Design review: a minibinder against an Actinomycetes calcineurin-like phosphoesterase

The starting design is a 67-residue minibinder that rests two helices and its C-terminal tail against surface loops of a calcineurin-like phosphoesterase domain-containing protein from Actinomycetes. All structures and binding effects described here come from computation, not experiment.

Target sequence, possibly a single domain of the protein: MTIAHLSDTHFGGHPTATERVRTALAHVAAMSPPVDVVLVTGDIVDHGSEEEYAEAREVLAGWGGPAPMLMCPGNHDVREPYARVLRGRPDAATVSAVDEVHRVGAAKFVMLDSLVSGQAGERVDHGVLAQDSLDLLDAELASGDPTFVCLHHPPVDIHIELMDPIRLRNAEELAAVLERHDNVVATFVGHAHTACATTFAGRPLLIGGGIVSTVTLDAEPLPLITSELPPSFAVHLIGDDGRVVTHWRTLS

Starting binder sequence: MREELEERANRFIERIRRYEGVDIDFSEFMEKVREIKAKNKEEGKDKVLRLLRDFLRENGATEFDTI

In silico complex, binder last:
């Protein structure tokens, strides 16, 4: 199985955001054989506006490949327009979490909503998984199918002072669900705008790089966040033995 | 305590000044950091980040807002 993993497209967030997304998707669309799935792990748009979601829908639907494109929301997304305009789920606009379950071949993808709604519409940058989302994941894992768990917020520290305080806050609850099952292949996340590989709950945890911008390491002599570095995405290759091999791509 | 939050804020400021090529007066930002009330260290760190993001946006440094 071949997975193209994009993240943090942030339509409307930078003058180059749309072109950076189109460049990454053109690269993926040119792959032969075609990828089996495309993931976009949150922060689809920058401000959560209907105009941004309409642009995102147009660009993402027109990406030119045959594979399904699976998404979850991030902390810059707003549930109502995300669900209605981008996902075509106007009824989901009245629910708290916009979780999705997809089957691609023998594999299951559980796309989880870790968005936290702030008071008075203030953006909250950390993530929390609702109990209903954890219960959904537990129920879906019970089938024993090979399963990928996808959400926006990393459930671990990545040793970047800017990002660590705004990770997934209830990571222990997620770990407990994953540890009850033996069919979790990997966890895929975004949010950090940097390609990162580690483990979580005894399985691979892969962080897709940011399309719109790059967050740098504390020790690097670079800006904290920059759009001067090229867009980054991942290609995950899953063998018949369930081994995950990740290739990072940067596009100039 | 409050010393840790101020030290964290100063580390962000140092990098912004050195590597982002901007000369912004952070005096008002630091005043707000000193006034932070938080139940625990995690909430305090969250508030520092929110203040920094808002302050940078108000001063035209909008790339940070893509986090």
């Amino acid at each position: 199985m071949t997975i193209a993993h994009l993240s943090d497209t942030h339509f409307g967030g930078h003058p180059t955001a749309t072109e950076r997304v189109r460049t990454a998707l053109a690269h993926v669309a040119a792959m032969s054989p075609p990828v089996d799935v495309v993931l976009v792990t949150g922060d689809i748009v920058d401000h959560g506006s209907e105009e941004e979601y309409a642009e995102a829908r147009e660009v993402l639907a027109g990406w030119g490949g045959p594979a399904p494109m699976l998404m979850c929301p991030g902390n810059h997304d707003v549930r109502e327009p995300y669900a209605r305009v981008l996902r075509g789920r106007p009824d989901a606009a009245t629910v708290s979490a916009v979780d999705e379950v997809h089957r691609v071949g023998a594999a299951k993808f559980v796309m989880l909503d870790s968005l936290v709604s702030g008071q008075a519409g203030e953006r909250v940058d950390h993530g929390v998984l609702a109990q209903d989302s954890l219960d959904l994941l537990d129920a879906e894992l019970a089938s024993g199918d090979p399963t990928f768990v996808c959400l926006h917020h990393p459930p671990v520290d990545i040793h970047i002072e800017l990002m660590d305080p705004i990770r997934l806050r209830n990571a222990e609850e997620l770990a407990a669900v994953l540890e009850r099952h033996d069919n979790v292949v990997a966890t895929f996340v975004g949010h950090a705008h940097t390609a990162c590989a580690t483990t979580f709950a005894g399985r691979p945890l892969l962080i897709g790089g940011g399309i719109v911008s790059t967050v740098t390491l504390d020790a690097e002599p670079l800006p904290l966040i920059t759009s001067e570095l090229p867009p980054s995405f991942a290609v995950h290759l899953i063998g018949d033995d369930g081994r995950v091999v990740t290739h990072w791509r940067t596009l100039s | 305590m409050r010393e840790e939050l101020e030290e964290r804020a100063n580390r962000f400021i140092e990098r912004i000044r050195r590597y982002e090529g901007v000369d912004i007066d952070f005096s008002e930002f630091m005043e707000k950091v000193r006034e932070i009330k938080a139940k625990n260290k995690e909430e305090g760190k969250d508030k520092v980040l929110r203040l920094l993001r808002d302050f940078l946006r108000e001063n035209g440094a909008t790339e940070f807002d893509t986090i």

On binder helix 1, Arg8, Arg11 and Phe12 gather around target Glu161, while Arg15, Ile16, Tyr19 and Glu20 follow the target loop from Thr216 to Leu224. Helix 3 presents Glu42, Lys45, Asp46 and Leu49 to the target stretch from Leu162 to Arg169, and Arg50 and Arg53 to target Arg123 and Asp125. The tail, Glu63 to Ile67, runs past target Ile225 to reach His10, His76 and His193. Each round mutates the best design so far and is judged against it; all mutations are in the binder.

Round 1. With p.Glu63Lys, the design ranks about level with the start. Glu63 lies against target Thr226, whereas the lysine only grazes target Pro223 and Ile225, and binder Thr66 loses some of its contacts. The tail seems to tolerate a charge reversal here, but the mutation is not kept.

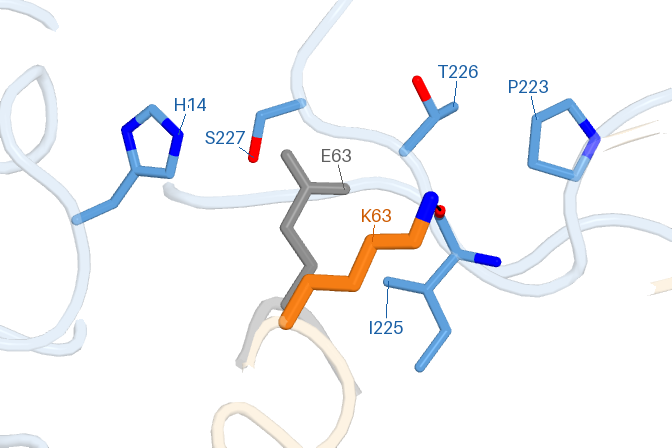
The p.Glu63Lys site, with the old side chain in gray, the new one in orange, and target residues including Pro223, Ile225 and Thr226 in blue. Each close-up shows one of several predicted models, with close polar atoms joined by dashes; the discussion ignores those that don't recur across predictions.

Round 2. The pair p.Leu49Lys and p.Thr66Leu is predicted to impair binding. Leu49 normally sits on target Leu162 and Ile166, and Thr66 fits against target His10 while hydrogen bonding to Ser213. The variant cannot be placed reliably. A charge on a hydrophobic patch and the loss of a small polar side chain are both plausible costs.

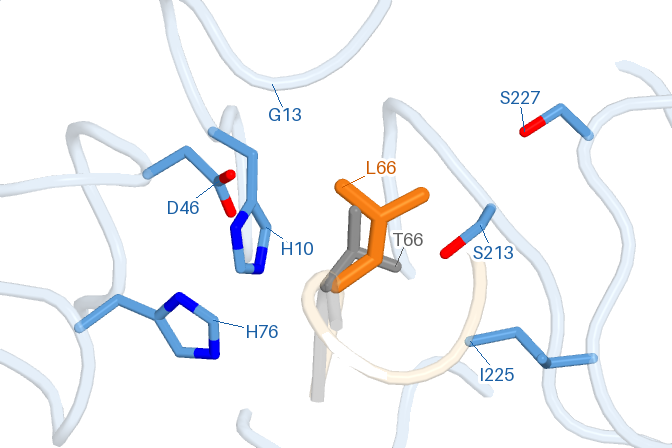
The p.Thr66Leu site among target His10, Gly13, His76 and Ser213.

Round 3. Combining p.Tyr19Ile with p.Arg53Ala ranks lower. The mutations remove a ring that covers target Pro221, Leu222 and Pro223, and a salt bridge to target Asp125. Without a dependable model of the complex, it is unclear which loss matters more.

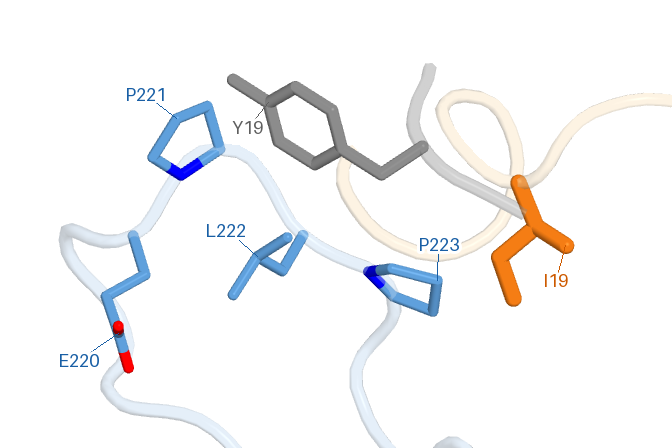
The p.Tyr19Ile variant laid onto the earlier pose, beside target Glu220 to Pro223.

Round 4. Together, p.Tyr19Ser and p.Arg50Leu leave the ranking essentially unchanged. Serine merely brushes target Pro223 and Ile225, and leucine gives up a hydrogen bond to the target Arg123 backbone. Binder Arg18, however, now meets target Pro221 and Pro223 and bonds to the Glu220 backbone, which may compensate for the missing ring. The start remains the best design so far.

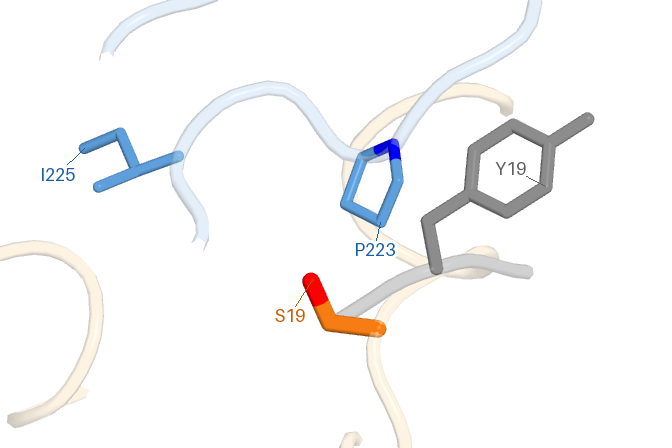
The p.Tyr19Ser site near target Pro223 and Ile225, with the old binder laid onto the new pose.

Round 5. A variant carrying p.Arg11Met and p.Phe12Arg ranks lower. Methionine cannot keep Arg11's salt bridge to target Glu161, and arginine puts a charge where Phe12 nestles against target Leu162 and Leu224. Either could be responsible, and the new contacts are too uncertain to read.

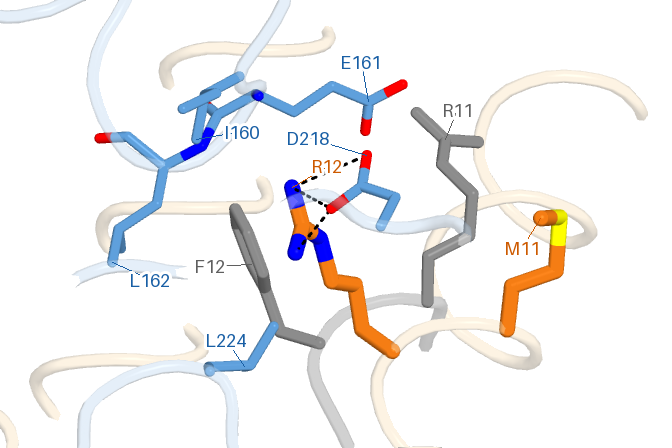
The p.Arg11Met and p.Phe12Arg sites with target Glu161, Leu162 and Leu224.

Round 6. On its own, p.Glu20His is predicted to improve binding. Like the glutamate, histidine rests on target Pro223 and hydrogen bonds to the Leu224 backbone, while binder Ile67 loses a backbone bond to target Asn75. These contacts do not explain the gain, though shedding a negative charge near an acidic target loop may help. His20 is carried forward.

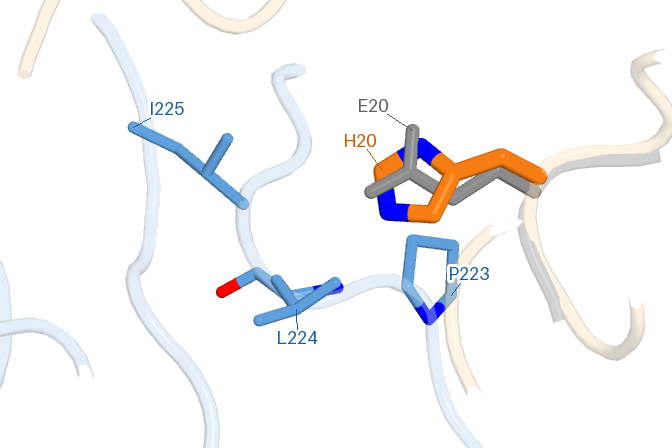
The p.Glu20His site against target Pro223, Leu224 and Ile225.

Round 7. Introducing p.His20Tyr and p.Lys45Arg sends the design far lower in the ranking. Both enlarge a contacting side chain, His20 at target Pro223 and Leu224, and Lys45 at target Pro165. Crowding is one possible cause, but no trustworthy arrangement emerges to confirm it.

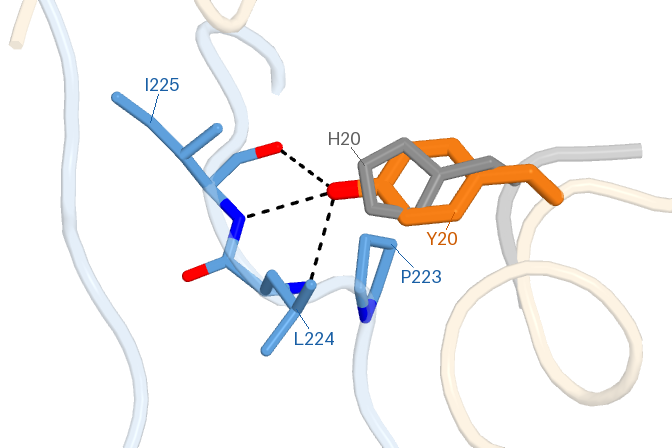
The p.His20Tyr site beside target Pro223, Leu224 and Ile225.

Round 8. At the same positions, p.His20Ile and p.Lys45Leu rank lower. Leucine preserves the contact with target Pro165, but isoleucine has no polar group for the bond to target Leu224 and makes no lasting contact. Binder Phe12 and Ile16 also come away from that leucine. This points toward position 20, although the pairing prevents a firm assignment.

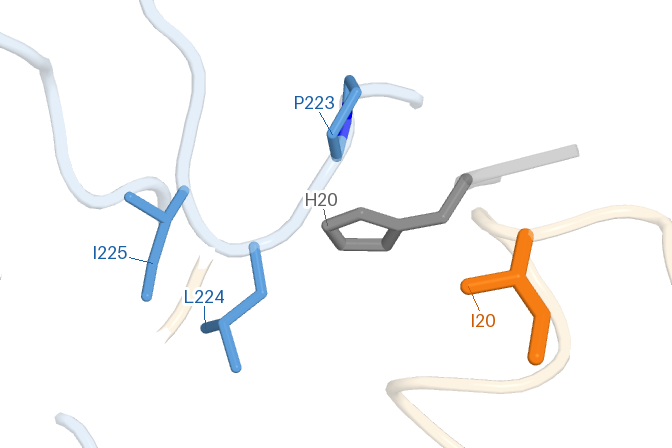
The p.His20Ile site with target Pro223, Leu224 and Ile225.

Round 9. The mutations p.Arg8Lys and p.Phe12Arg are predicted to impair binding severely. Arg8 bonds to the target Glu161 backbone and Phe12 covers the neighboring leucines; where their replacements sit is unresolved. Both variants with Arg12 fare poorly, which suggests a need for a hydrophobic residue there, though neither tests it alone.

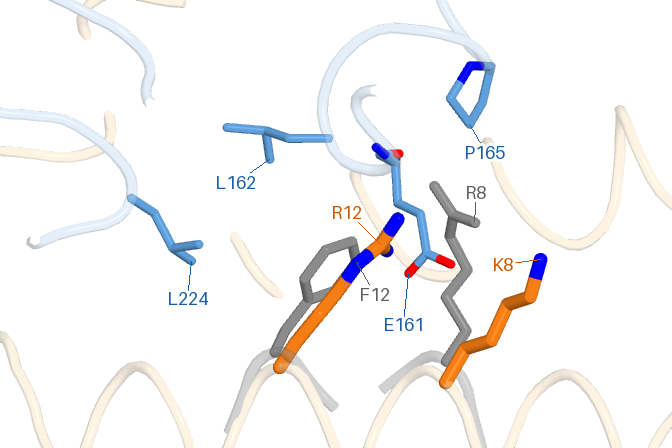
The p.Arg8Lys and p.Phe12Arg sites with target Glu161, Leu162, Pro165 and Leu224.

Round 10. With p.Arg11Gly and p.Arg53Lys, the design ranks lower. Lysine behaves much like Arg53, pairing with target Asp125 while staying close to the like charge of target Arg123. Glycine forfeits the salt bridge to target Glu161, making it the likelier cause.

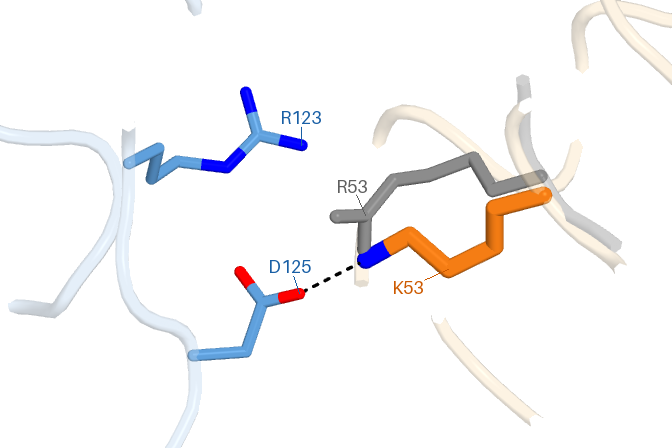
The p.Arg53Lys site with target Arg123 and Asp125.

Round 11. Taken alone, p.Arg11Gly also ranks lower. Its salt bridge to target Glu161 disappears, and a new one from binder Arg8 evidently does not make up the difference. This isolates a cost at position 11, which may reflect both the lost charge pair and glycine's tendency to loosen a helix.

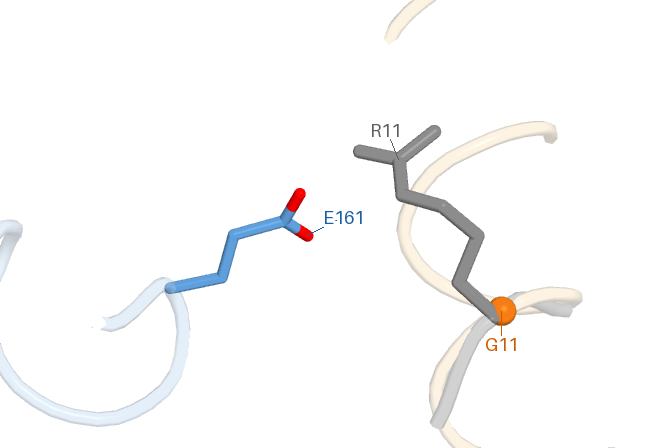
The p.Arg11Gly site opposite target Glu161.

Round 12. Pairing p.Arg15Asp with p.Phe64Ile ranks far lower. Arg15 forms a salt bridge with target Asp218 and hydrogen bonds to Thr216 and the backbones of Leu217 and Leu222, while Phe64 leans on target Leu224 and Ile225. The variant's placement is uncertain, but a short acid facing Asp218 would be expected to replace attraction with repulsion.

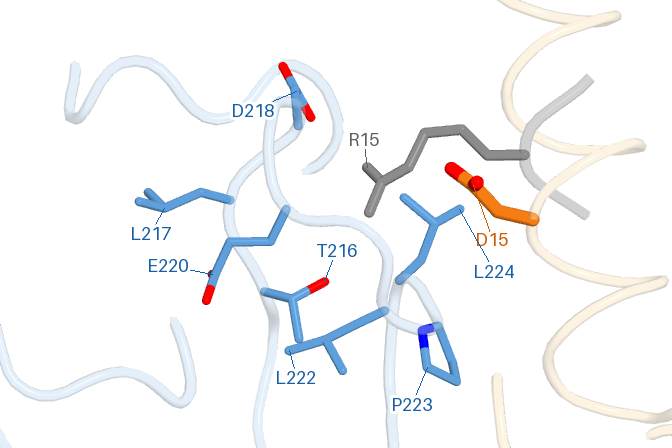
The p.Arg15Asp site with target Thr216, Leu217, Asp218 and Leu222.

Round 13. The single mutation p.Arg15Asn is predicted to impair binding. Asparagine hydrogen bonds to the backbones of target Leu222 and Leu224 but no longer engages Thr216, Leu217 or Asp218. Polarity alone appears insufficient, and the loop probably needs arginine's reach and charge.

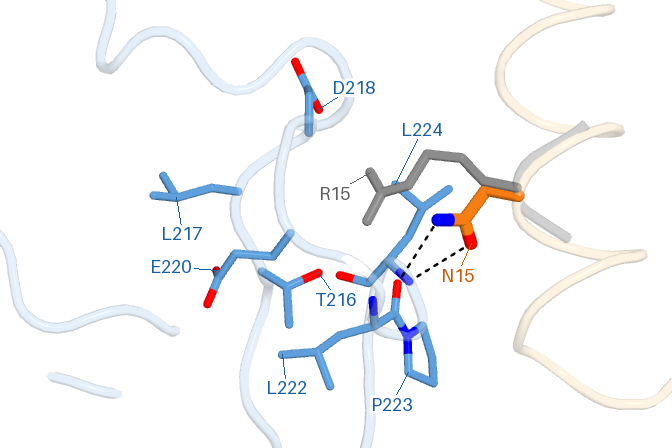
The p.Arg15Asn site with target Thr216, Asp218, Leu222 and Leu224.

Round 14. The design bearing p.Arg15Gln and p.Glu42Lys ranks far lower. Glutamine removes the charge that pairs with target Asp218, and lysine puts a positive group where Glu42 bridges target Arg167 and Arg169. No reliable complex is obtained, so disrupted charge pairing on both helices remains an inference.

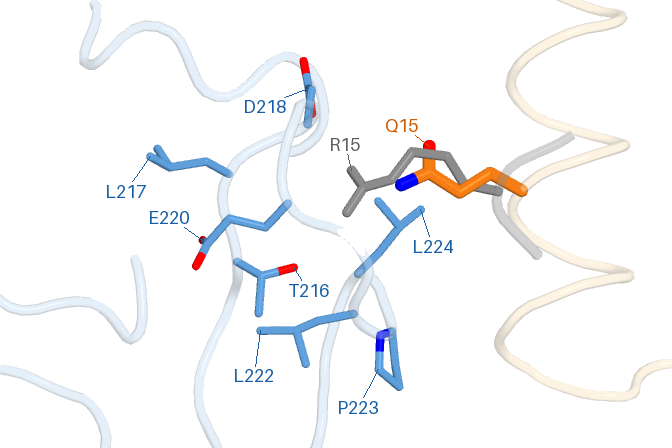
The p.Arg15Gln site facing target Thr216, Asp218 and Leu224.

Round 15. For p.Arg11Val with p.Tyr19Val, the prediction is sharply impaired binding. The side chains that meet target Glu161 and Pro221 to Pro223 are both lost, and the new contacts cannot be established. Since serine at 19 is tolerated in round 4, size alone is an unlikely explanation there; two beta-branched residues may also strain helix 1.

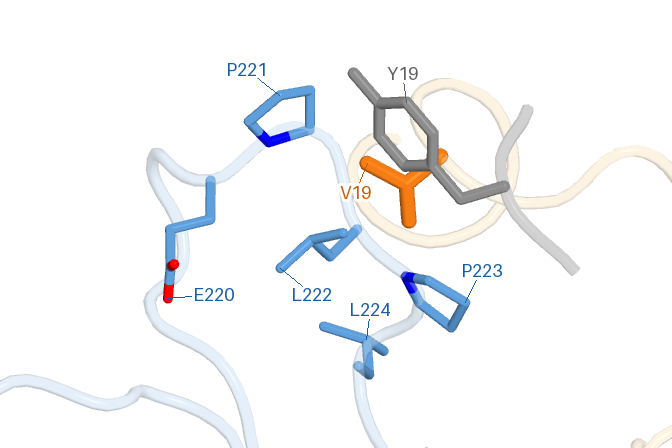
The p.Tyr19Val site alongside target Glu220 to Leu224.

Round 16. With p.Asp46Glu and p.Glu63Phe, the design ranks far higher. Glutamate retains aspartate's salt bridge to target Arg169 and hydrogen bond to His126. One methylene longer, it also bonds to the backbones of target Asp125 and His126 and presses against His126 and Ile166, despite nearing Asp125's negative charge. Phe63, like the residue it replaces, only skims target Ile225. The contacts suggest Glu46 as the main contributor, but neither mutation is tested alone. Both are carried forward.

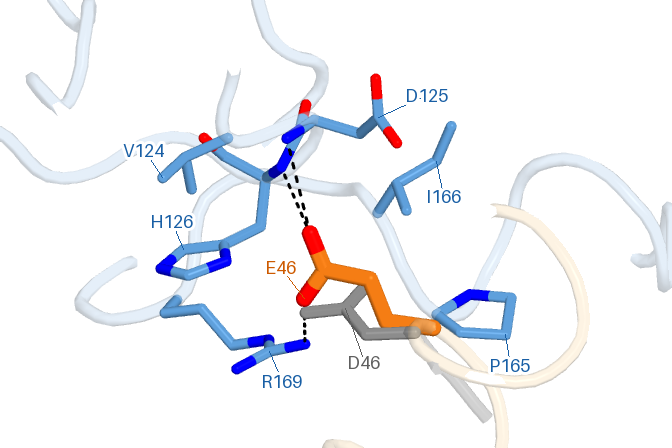
The p.Asp46Glu site among target Asp125, His126, Ile166 and Arg169.

Round 17. Adding p.Arg8Phe and p.Phe64Leu is predicted to improve binding. Phe8 stays against target Glu161 without the former hydrogen bond, and Leu64 keeps target Leu162 while leaving Leu224 and Ile225. Binder Ile16 and His20 now close onto target Leu224, and Arg15 regains a bond to the target Leu222 backbone, though binder Glu46, Leu49 and Thr66 each give up some contact. Helix 1 may settle better as a result, but the credit cannot be divided. Both mutations are kept.

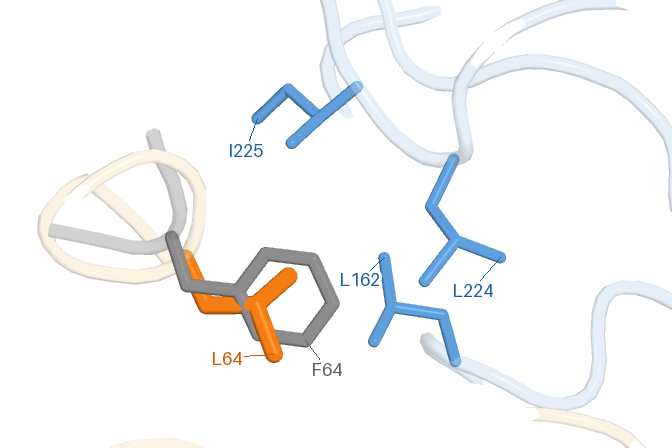
The p.Phe64Leu site with target Leu162, Leu224 and Ile225.

The best design overall comes from round 17 and carries p.Arg8Phe, p.Glu20His, p.Asp46Glu, p.Glu63Phe and p.Phe64Leu. It ranks far higher than the start, and its interface is predicted with confidence.

Final binder sequence: MREELEEFANRFIERIRRYHGVDIDFSEFMEKVREIKAKNKEEGKEKVLRLLRDFLRENGATFLDTI

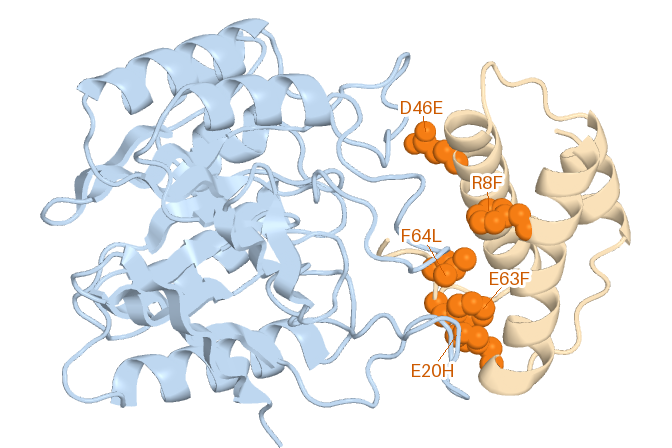
The whole final complex, with the target in pale blue, the binder in pale orange, and side chains that differ from the start as orange spheres.

On binder helix 1, the predictions favor arginine at 11 for target Glu161 and at 15 for the target loop around Asp218, with histidine at 20 to meet target Pro223 and the Leu224 backbone. Single mutations support each of these choices. Paired mutations suggest keeping Phe12 and, on helix 3, Leu49 as hydrophobic cover for target Leu162 and its neighbors. They also favor glutamates at 42 and 46 facing target Arg169, the latter long enough to lie against target His126.

In the tail, the modelled binder anchors through the backbones of Thr66 and Ile67 at the target's histidines, and Leu64 is favored in combination with Phe8. Binder position 63 looks permissive, and 19 and 50 can change together without a clear cost. The predictions argue against shortening Arg11 or Arg15, reversing the charge at 15 or 42, and placing charges at 12 or 49. More tentatively, they discourage beta-branched residues at 19 and isoleucine or tyrosine at 20.